Biochemist: The target is a hydrogenase expression/formation protein from Pseudomonadota, possibly a single domain of it: MELMGTSPKIDLYSHPLFLRMVNEHGFESCDKDIFPQFLQKPGLSMVVFIEDPNRMKETMDALVIAPELAKSCGLIEHKAVVGPPNARKLAVTYGFKRWPALVFFRDGKYLGAVDGLRLWADLVREADEIMHSEPHYPPSVGIPVRSI

The starting design is a 64-residue minibinder: HPSPEEIEQEDENREILLFTFPALFELAKDSVEKRNRLFSIYVEGRDGGEPSMDIIAKLEAVVA

Predicted structure:
Amino acid sequence: MELMGTSPKIDLYSHPLFLRMVNEHGFESCDKDIFPQFLQKPGLSMVVFIEDPNRMKETMDALVIAPELAKSCGLIEHKAVVGPPNARKLAVTYGFKRWPALVFFRDGKYLGAVDGLRLWADLVREADEIMHSEPHYPPSVGIPVRSI
Amino acid sequence: HPSPEEIEQEDENREILLFTFPALFELAKDSVEKRNRLFSIYVEGRDGGEPSMDIIAKLEAVVA
């Protein structure tokens, strides 16, 4: 095993901080089948997109930061977390480039994203601006489609 | 130059940090200034590869 002499791999979905996020902080753990159903909820939703923590250690930071942001933002009515393997596919849909990412929706419509870690004041300010904005199409990470 | 034992110890210390941060953040719930300092110490220390026990000590000093 080429990982001898290093820590055991993190099992994200059984990690106590992930379980606390879901069981104590009210986050719904969504896969590709549950996520569309989650978006049908009326009102303002925050969805946290996370990577495999063995590829990206910032994932574990999201497990402690996202619940604190949700507690600080009284407008957030619904919370979800989407991890591997589905999160990378959905990243293309929502156009965020840095991980972890917080993506906001109102009545299932995209409002915006905060991707990557921020200082707390910047995180709160950016999230607040997004939560007061109007729905729009997410930025494309691929080729824009134009009518001829 | 870290030995296998030192790597393993830092990974254990990182687990301690992951549980410590939210507890200290809750203790500072009534101070936006303290919350900003805690978050800055956490993010900058993690980005800079600072040893987890050094980060914890800085965090604890904010809420002391």

How do they fit together?

Structural biologist: Two binder helices cover the site. On the first, Leu18, Phe19, Phe21 and Pro22 meet a largely hydrophobic surface that includes the target's Leu17, Met60 and Val64. On the second, Phe39 lies against target Ile65, Leu119 and Trp120, while binder Tyr42 and Arg46 make polar contacts with target Asp61. All structures and outcomes here are computed, and only experiments could confirm them.

Biochemist: Let's call the best design at each point the template, and compare each trial with it. What does Arg14Phe do?

Structural biologist: It is predicted to weaken binding greatly. Arg14, on the binder's first helix, only grazes target Lys57. With phenylalanine the binder cannot be placed reliably, and such a faint original contact doesn't explain why.

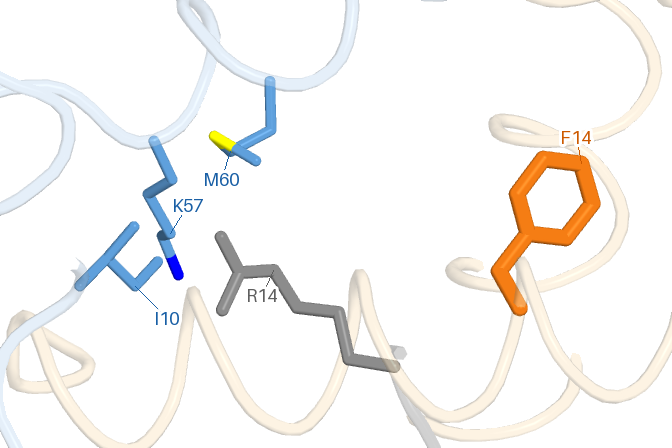
Arg14Phe overlaid on the template's pose, with the old side chain gray, the new one orange, and target Ile10, Lys57 and Met60 blue. The close-ups each come from a single predicted structure, whose polar contacts are dashed; the text counts only contacts that most of the models share.

Biochemist: And Arg35Thr + Tyr42His, on the second helix?

Structural biologist: That is a far poorer predicted binder, with no dependable placement. In the template, Arg35 skims target Glu68, Ser72 and Trp120, while Tyr42 rests against target Asp61 and hydrogen-bonds to it. Histidine may be too short to keep that bond, but either substitution could be responsible.

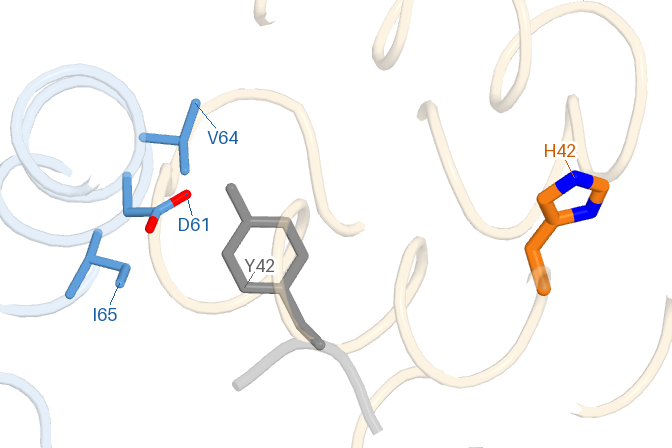
Tyr42His superimposed on the template's pose, beside target Asp61, Val64 and Ile65.

Biochemist: What about Tyr42Lys alone?

Structural biologist: The calculation strongly disfavors it. Lysine could in principle pair with target Asp61, yet no convincing complex emerges. I infer that a flexible, charged chain cannot replace a ring that both packs and holds a hydroxyl in position.

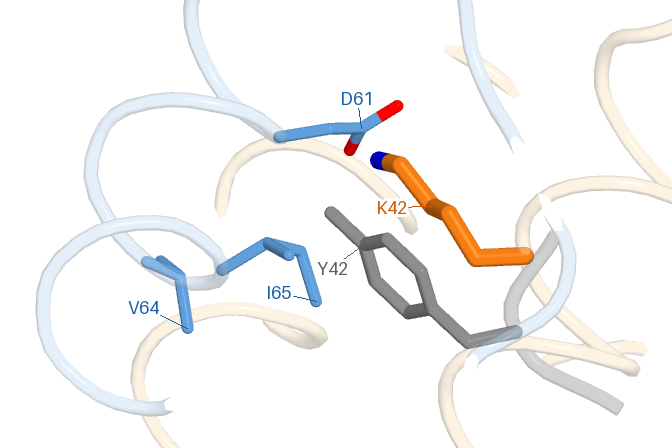
Tyr42Lys with target Asp61, Val64 and Ile65.

Biochemist: How does Leu18Gln fare?

Structural biologist: It is predicted to impair binding severely. The binder's Leu18 nestles against target Leu17 and Met60, and with glutamine the binding arrangement becomes uncertain. Burying an amide there probably costs it hydrogen bonds to water that those nonpolar neighbors cannot replace.

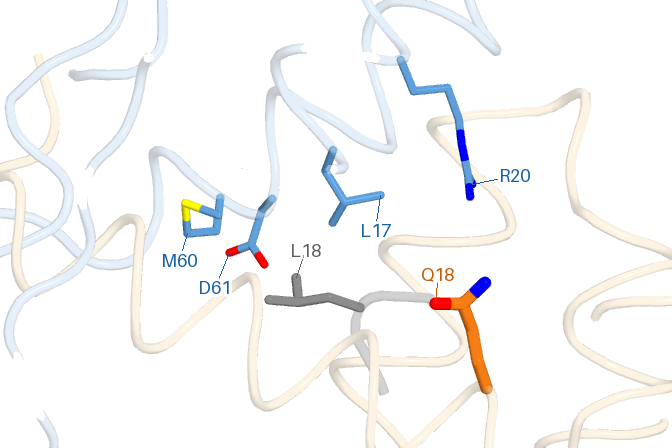
Leu18Gln laid over the template's pose, with target Leu17, Arg20, Met60 and Asp61.

Biochemist: Further along that helix, what about Glu26Leu?

Structural biologist: It is computed to be highly unfavorable. Binder Glu26 forms a salt bridge with target Lys71, which leucine cannot do. That pairing may help hold the starting design in place, though the variant gives no trustworthy structure to inspect.

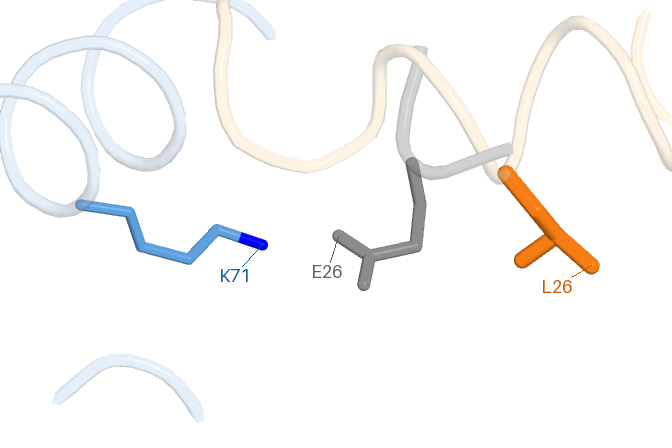
Glu26Leu overlaid on the template's pose, near target Lys71.

Biochemist: What happens with Arg46Tyr?

Structural biologist: It makes a much poorer predicted binder. Arg46, on the binder's second helix, has a salt bridge to target Asp61. Tyrosine removes the charge and adds a rigid ring, and either might be why the binder finds no clear position.

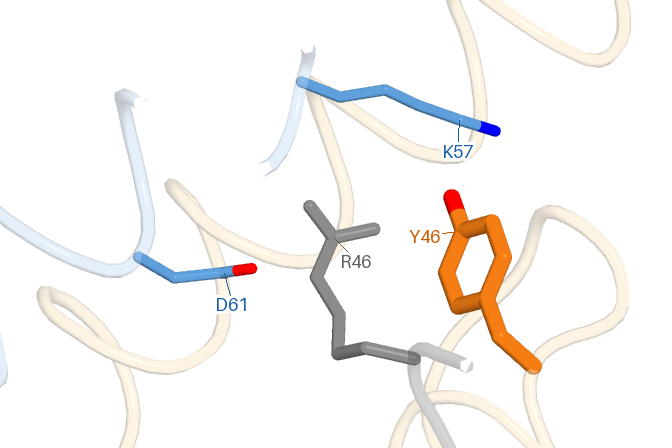
Arg46Tyr set on the template's pose, with target Lys57 and Asp61.

Biochemist: And Leu18Met + Tyr42Asn?

Structural biologist: The pair is predicted to weaken binding, and the docking is uncertain. Methionine keeps a hydrophobic group available for target Leu17 and Met60, whereas asparagine lacks tyrosine's reach toward target Asp61. I suspect the lost tyrosine, but this trial doesn't separate the two.

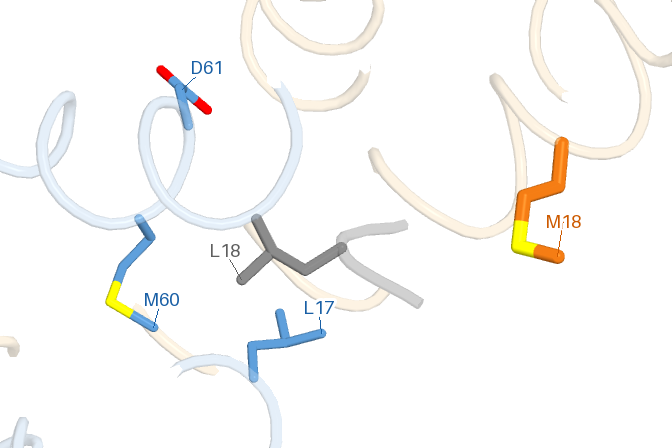
Leu18Met superimposed on the template's pose, with target Leu17, Met60 and Asp61.

Biochemist: How about Pro4Ser + Phe25Trp?

Structural biologist: Together they are heavily disfavored by the calculation. On the binder's first helix, Pro4 just brushes target Gly5, while Phe25 leans on target Glu68 and Trp120. A larger ring might crowd that spot, but without a reliable complex I can't blame either substitution.

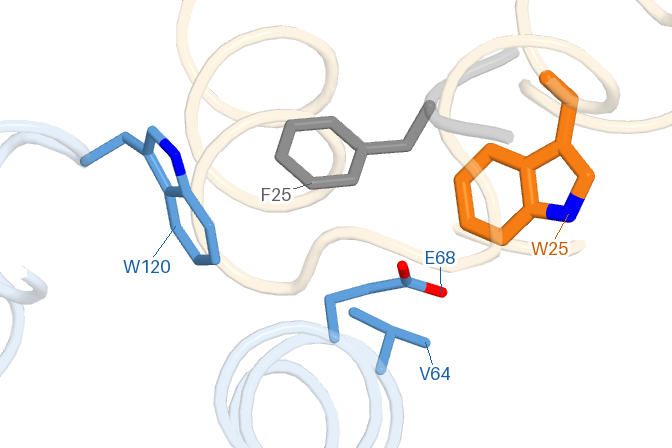
Phe25Trp laid over the template's pose, with target Val64, Glu68 and Trp120.

Biochemist: What does Arg35Tyr do by itself?

Structural biologist: It is predicted to impair binding. Binder Arg35 has only glancing contact with target Glu68, Ser72 and Trp120, and the variant has no well-defined placement. A positive charge near that glutamate may help, but the contacts offer little explanation.

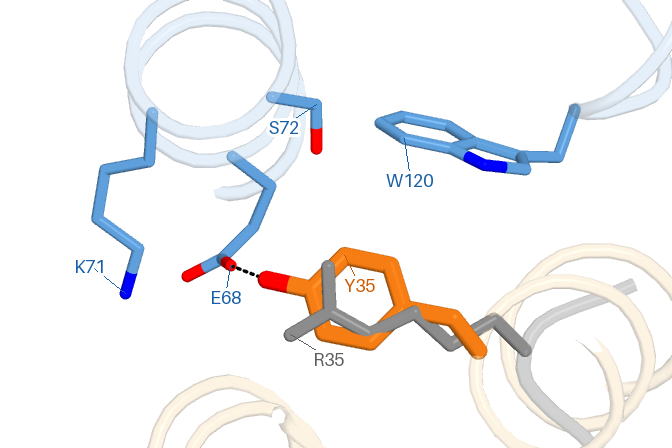
Arg35Tyr with target Glu68, Lys71, Ser72 and Trp120.

Biochemist: And Asp47Leu?

Structural biologist: That is a far better predicted binder, and it becomes the template. Asp47, on the binder's second helix, has no consistent partner, whereas leucine settles against Leu117 and Leu119 in a target loop. Covering those nonpolar side chains likely provides an extra anchor. Elsewhere, binder Arg46 gains packing against target Asp61, and binder Phe25 loses its contact with target Trp120.

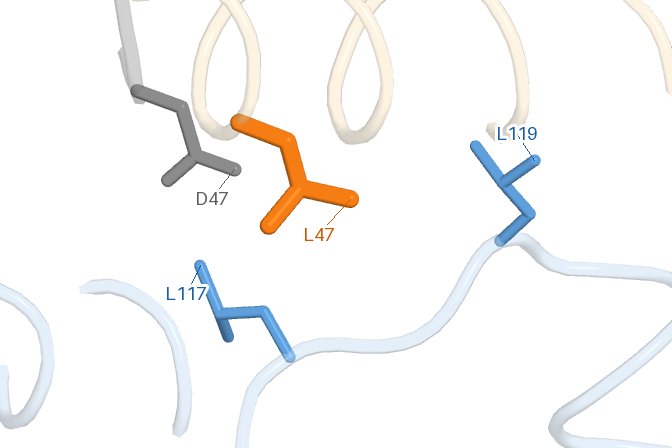
Asp47Leu with target Leu117 and Leu119.

Biochemist: With Leu47 carried forward, what does Phe21Ser + Arg46Tyr give?

Structural biologist: A much poorer predicted binder, which cannot be positioned with confidence. Serine removes the ring that covers target Val64, and tyrosine cannot keep the salt bridge to target Asp61. Arg46Tyr alone is disfavored in the starting design, so the serine's share is unclear.

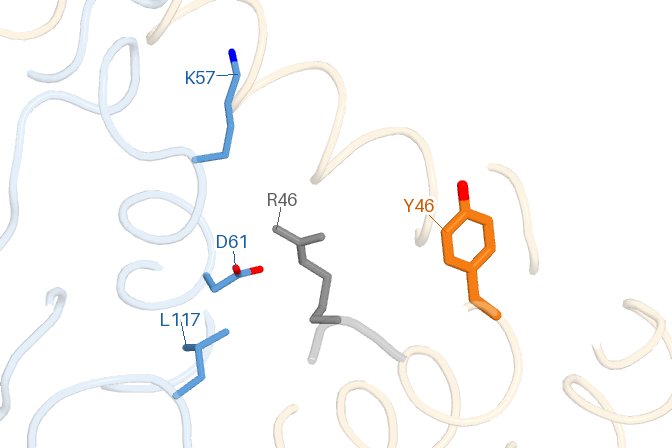
Arg46Tyr overlaid on the template's pose, with target Lys57, Asp61 and Leu117.

Biochemist: What about Glu44Met + Arg46Met?

Structural biologist: This pair is computed to be very unfavorable. Binder Met44 lies against target Leu119 as the glutamate does, but binder Met46 hardly reaches target Asp61, and the salt bridge is gone. The binder also shifts, and its Leu47 loses target Leu117. Those losses plausibly add up, though neither substitution is isolated.

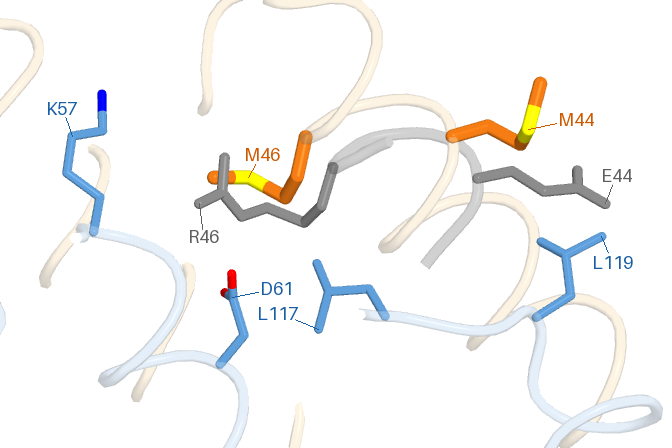
Glu44Met + Arg46Met with target Lys57, Asp61, Leu117 and Leu119.

Biochemist: How does Leu18Val + Tyr42Phe compare?

Structural biologist: It is predicted to weaken binding sharply. Valine keeps contact with target Leu17 and Met60 and adds Val64. Phenylalanine still sits against target Asp61 and Ile65, but has no hydroxyl to donate a hydrogen bond to the aspartate. Since the packing largely survives, that bond is my main suspect, although valine's poorer fit to helices could contribute.

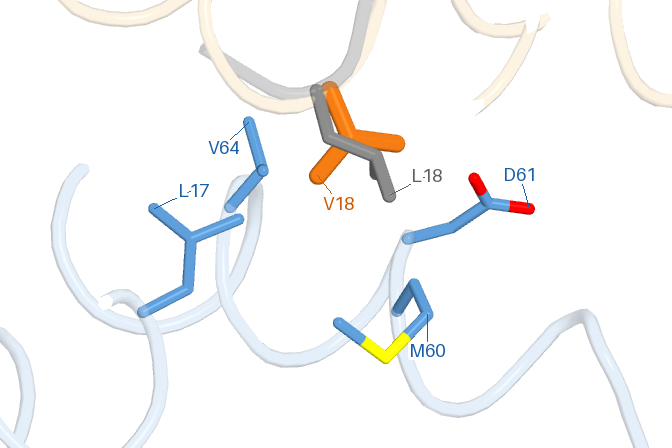
Leu18Val with target Leu17, Met60, Asp61 and Val64.

Biochemist: And Phe39Leu?

Structural biologist: It is favored by the calculation and joins Leu47 in the template. Phenylalanine contacts target Ile65, Trp120 and Leu123, while leucine keeps Trp120 and picks up Glu68. Binder Val43 now meets target Ile65, and binder Arg14 comes against target Lys57. The smaller hydrophobic side chain may let the helices seat more comfortably.

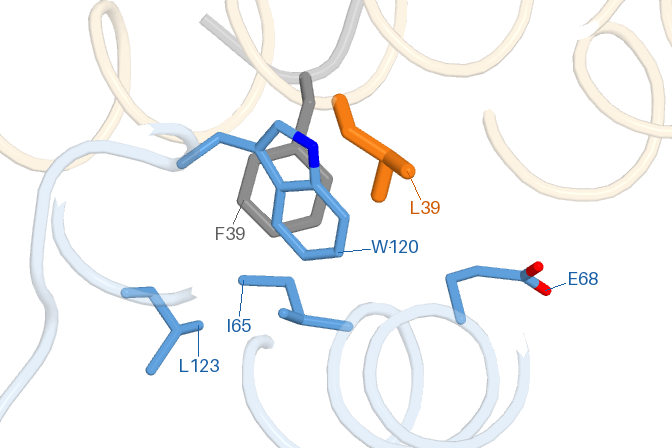
Phe39Leu with target Ile65, Glu68, Trp120 and Leu123.

Biochemist: On that template, what does Arg46Val do?

Structural biologist: Predicted binding is essentially unchanged, so the template keeps Arg46. Valine gives up the salt bridge and only skims target Asp61 and Leu117. However, binder Arg14 now pairs with that aspartate and hydrogen-bonds to the backbone of target Lys57, no longer sitting close to its positive charge. One arginine seems to compensate for the other.

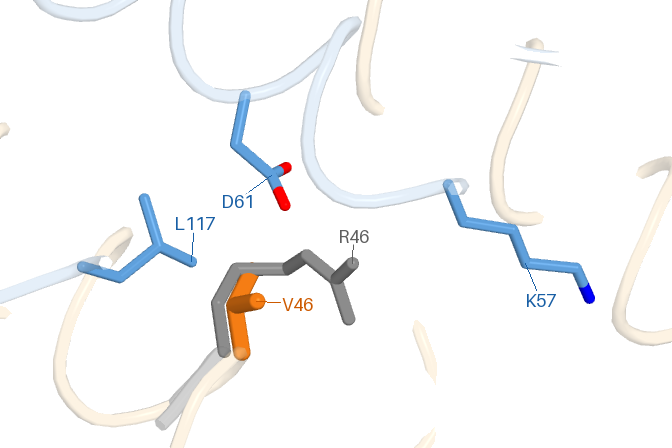
Arg46Val with target Lys57, Asp61 and Leu117.

Biochemist: Back on the first helix, how about Asp11Trp?

Structural biologist: It is computed to be unfavorable. In this template, Asp11 lightly touches target Lys57, and tryptophan makes only marginal contact with target Lys9 and Lys57. Binder Arg14 gains a hydrogen bond to the latter's backbone, but giving up a negative charge near lysines for a poorly packed ring probably costs more.

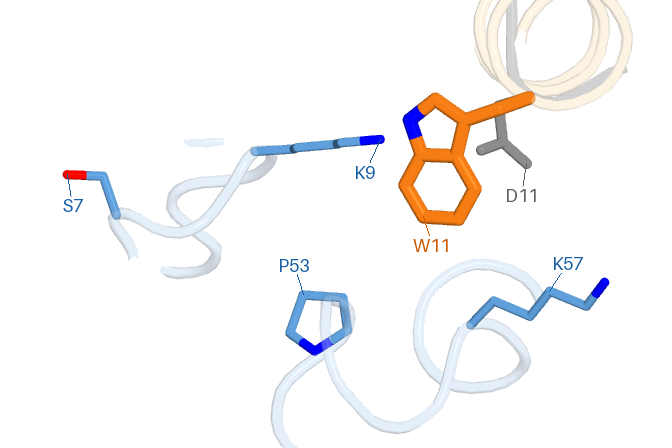
Asp11Trp with target Ser7, Lys9, Pro53 and Lys57.

Biochemist: What comes of Arg14Asp + Leu47Phe?

Structural biologist: A poorer predicted binder. Aspartate replaces the like-charge encounter with target Lys57 by a salt bridge, which looks helpful. Meanwhile phenylalanine keeps leucine's contacts with target Leu117 and Arg118 but loses Leu119. A worse fit to that loop may outweigh the new charge pair, though the effects aren't separated.

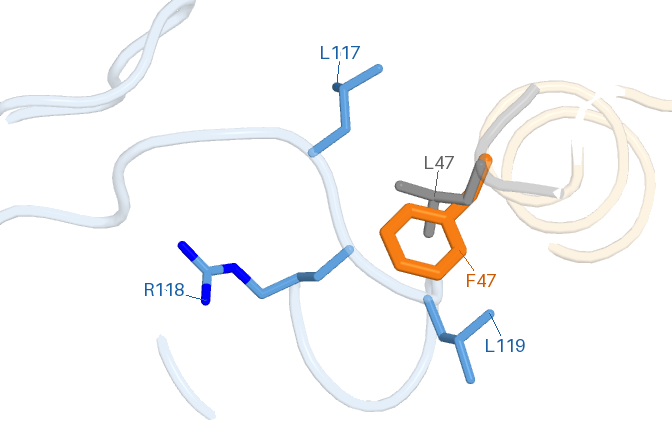
Leu47Phe with target Leu117, Arg118 and Leu119.

Biochemist: And Leu47Glu?

Structural biologist: It is predicted to impair binding greatly. Leucine's packing against target Leu117, Arg118 and Leu119 disappears, and the new carboxylate ends up near target Glu58, another negative charge. The binder moves, its Leu39 losing target Glu68 and its Glu44 losing target Leu119. With both aspartate and glutamate disfavored relative to leucine, this position appears to need a nonpolar group.

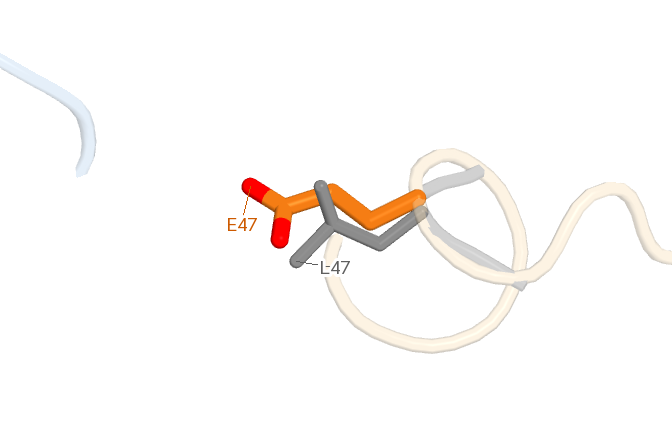
Leu47Glu, with the template binder superimposed on the variant's pose.

Biochemist: What about Arg14Phe + Phe25Met?

Structural biologist: The pair is predicted to strengthen binding greatly, and both enter the template. Phenylalanine removes the positive charge beside target Lys57 and lies against that lysine and Met60. Methionine keeps the contact with target Glu68. Between them, binder Leu18 and Pro22 gain contact with target Val64, and binder Phe21 with target Ile65. Arg14Phe alone is strongly disfavored in the starting design, so the gain may depend on Met25, the two added leucines, or both.

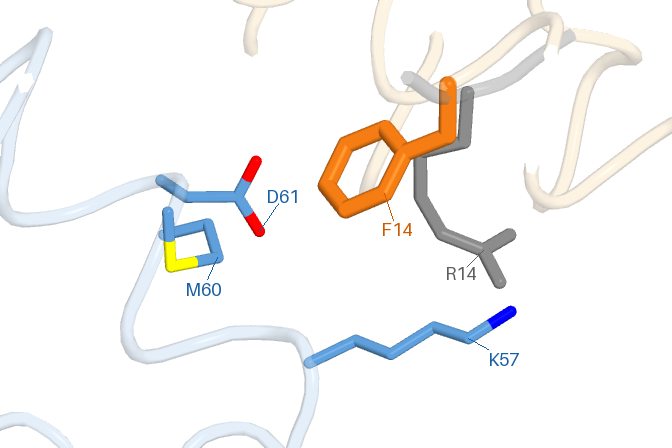
Arg14Phe with target Lys57, Met60 and Asp61.

Biochemist: Which design comes out best overall?

Structural biologist: The one carrying Arg14Phe + Phe25Met + Phe39Leu + Asp47Leu, a far better predicted binder than the start, with a confidently modelled interface: HPSPEEIEQEDENFEILLFTFPALMELAKDSVEKRNRLLSIYVEGRLGGEPSMDIIAKLEAVVA

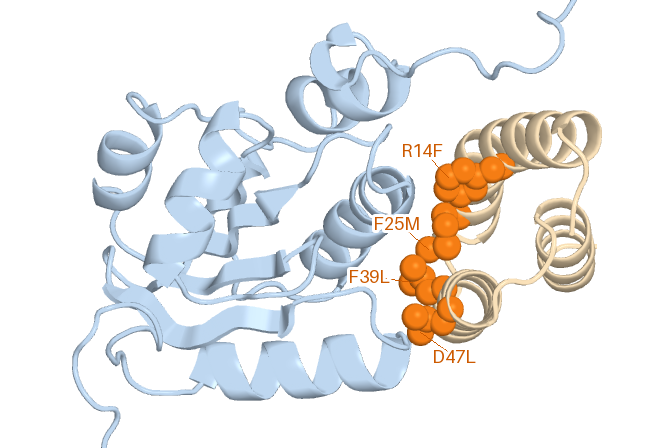
The whole final complex, with the target pale blue, the binder pale orange, and side chains that differ from the start as orange spheres.

Biochemist: So what does this target want from a binder?

Structural biologist: The predictions favor hydrophobic coverage with side chains of suitable size. On the binder's second helix, that means leucine at 47 for the target loop from Leu117 to Leu119, and leucine over phenylalanine at 39, beside target Trp120. On the first, Leu18, Phe21 and Pro22 cover target Met60, Val64 and Ile65, while binder Phe19 covers target His15, Pro16 and Leu17. Binder Phe14 and Met25 are favored as a pair once the two added leucines are present.

The predictions also favor polar partners for target Asp61: a tyrosine at binder position 42, and an arginine, supplied by position 46 in the best design. Binder Asp11 and Arg35 are worth keeping, and there they meet target Lys57 and Ser72, respectively.

Biochemist: And what should a design avoid?

Structural biologist: In the binder, the calculation disfavors an acid at 47, glutamine at 18, leucine in place of Glu26, and the aromatic rings tried at 11, 35 and 46. Every variant lacking Tyr42 is a poorer predicted binder, although most carry another substitution too. Removing Arg46 is tolerated only in the variant where another arginine takes over its salt bridge, so the predictions favor keeping a positive partner beside target Asp61.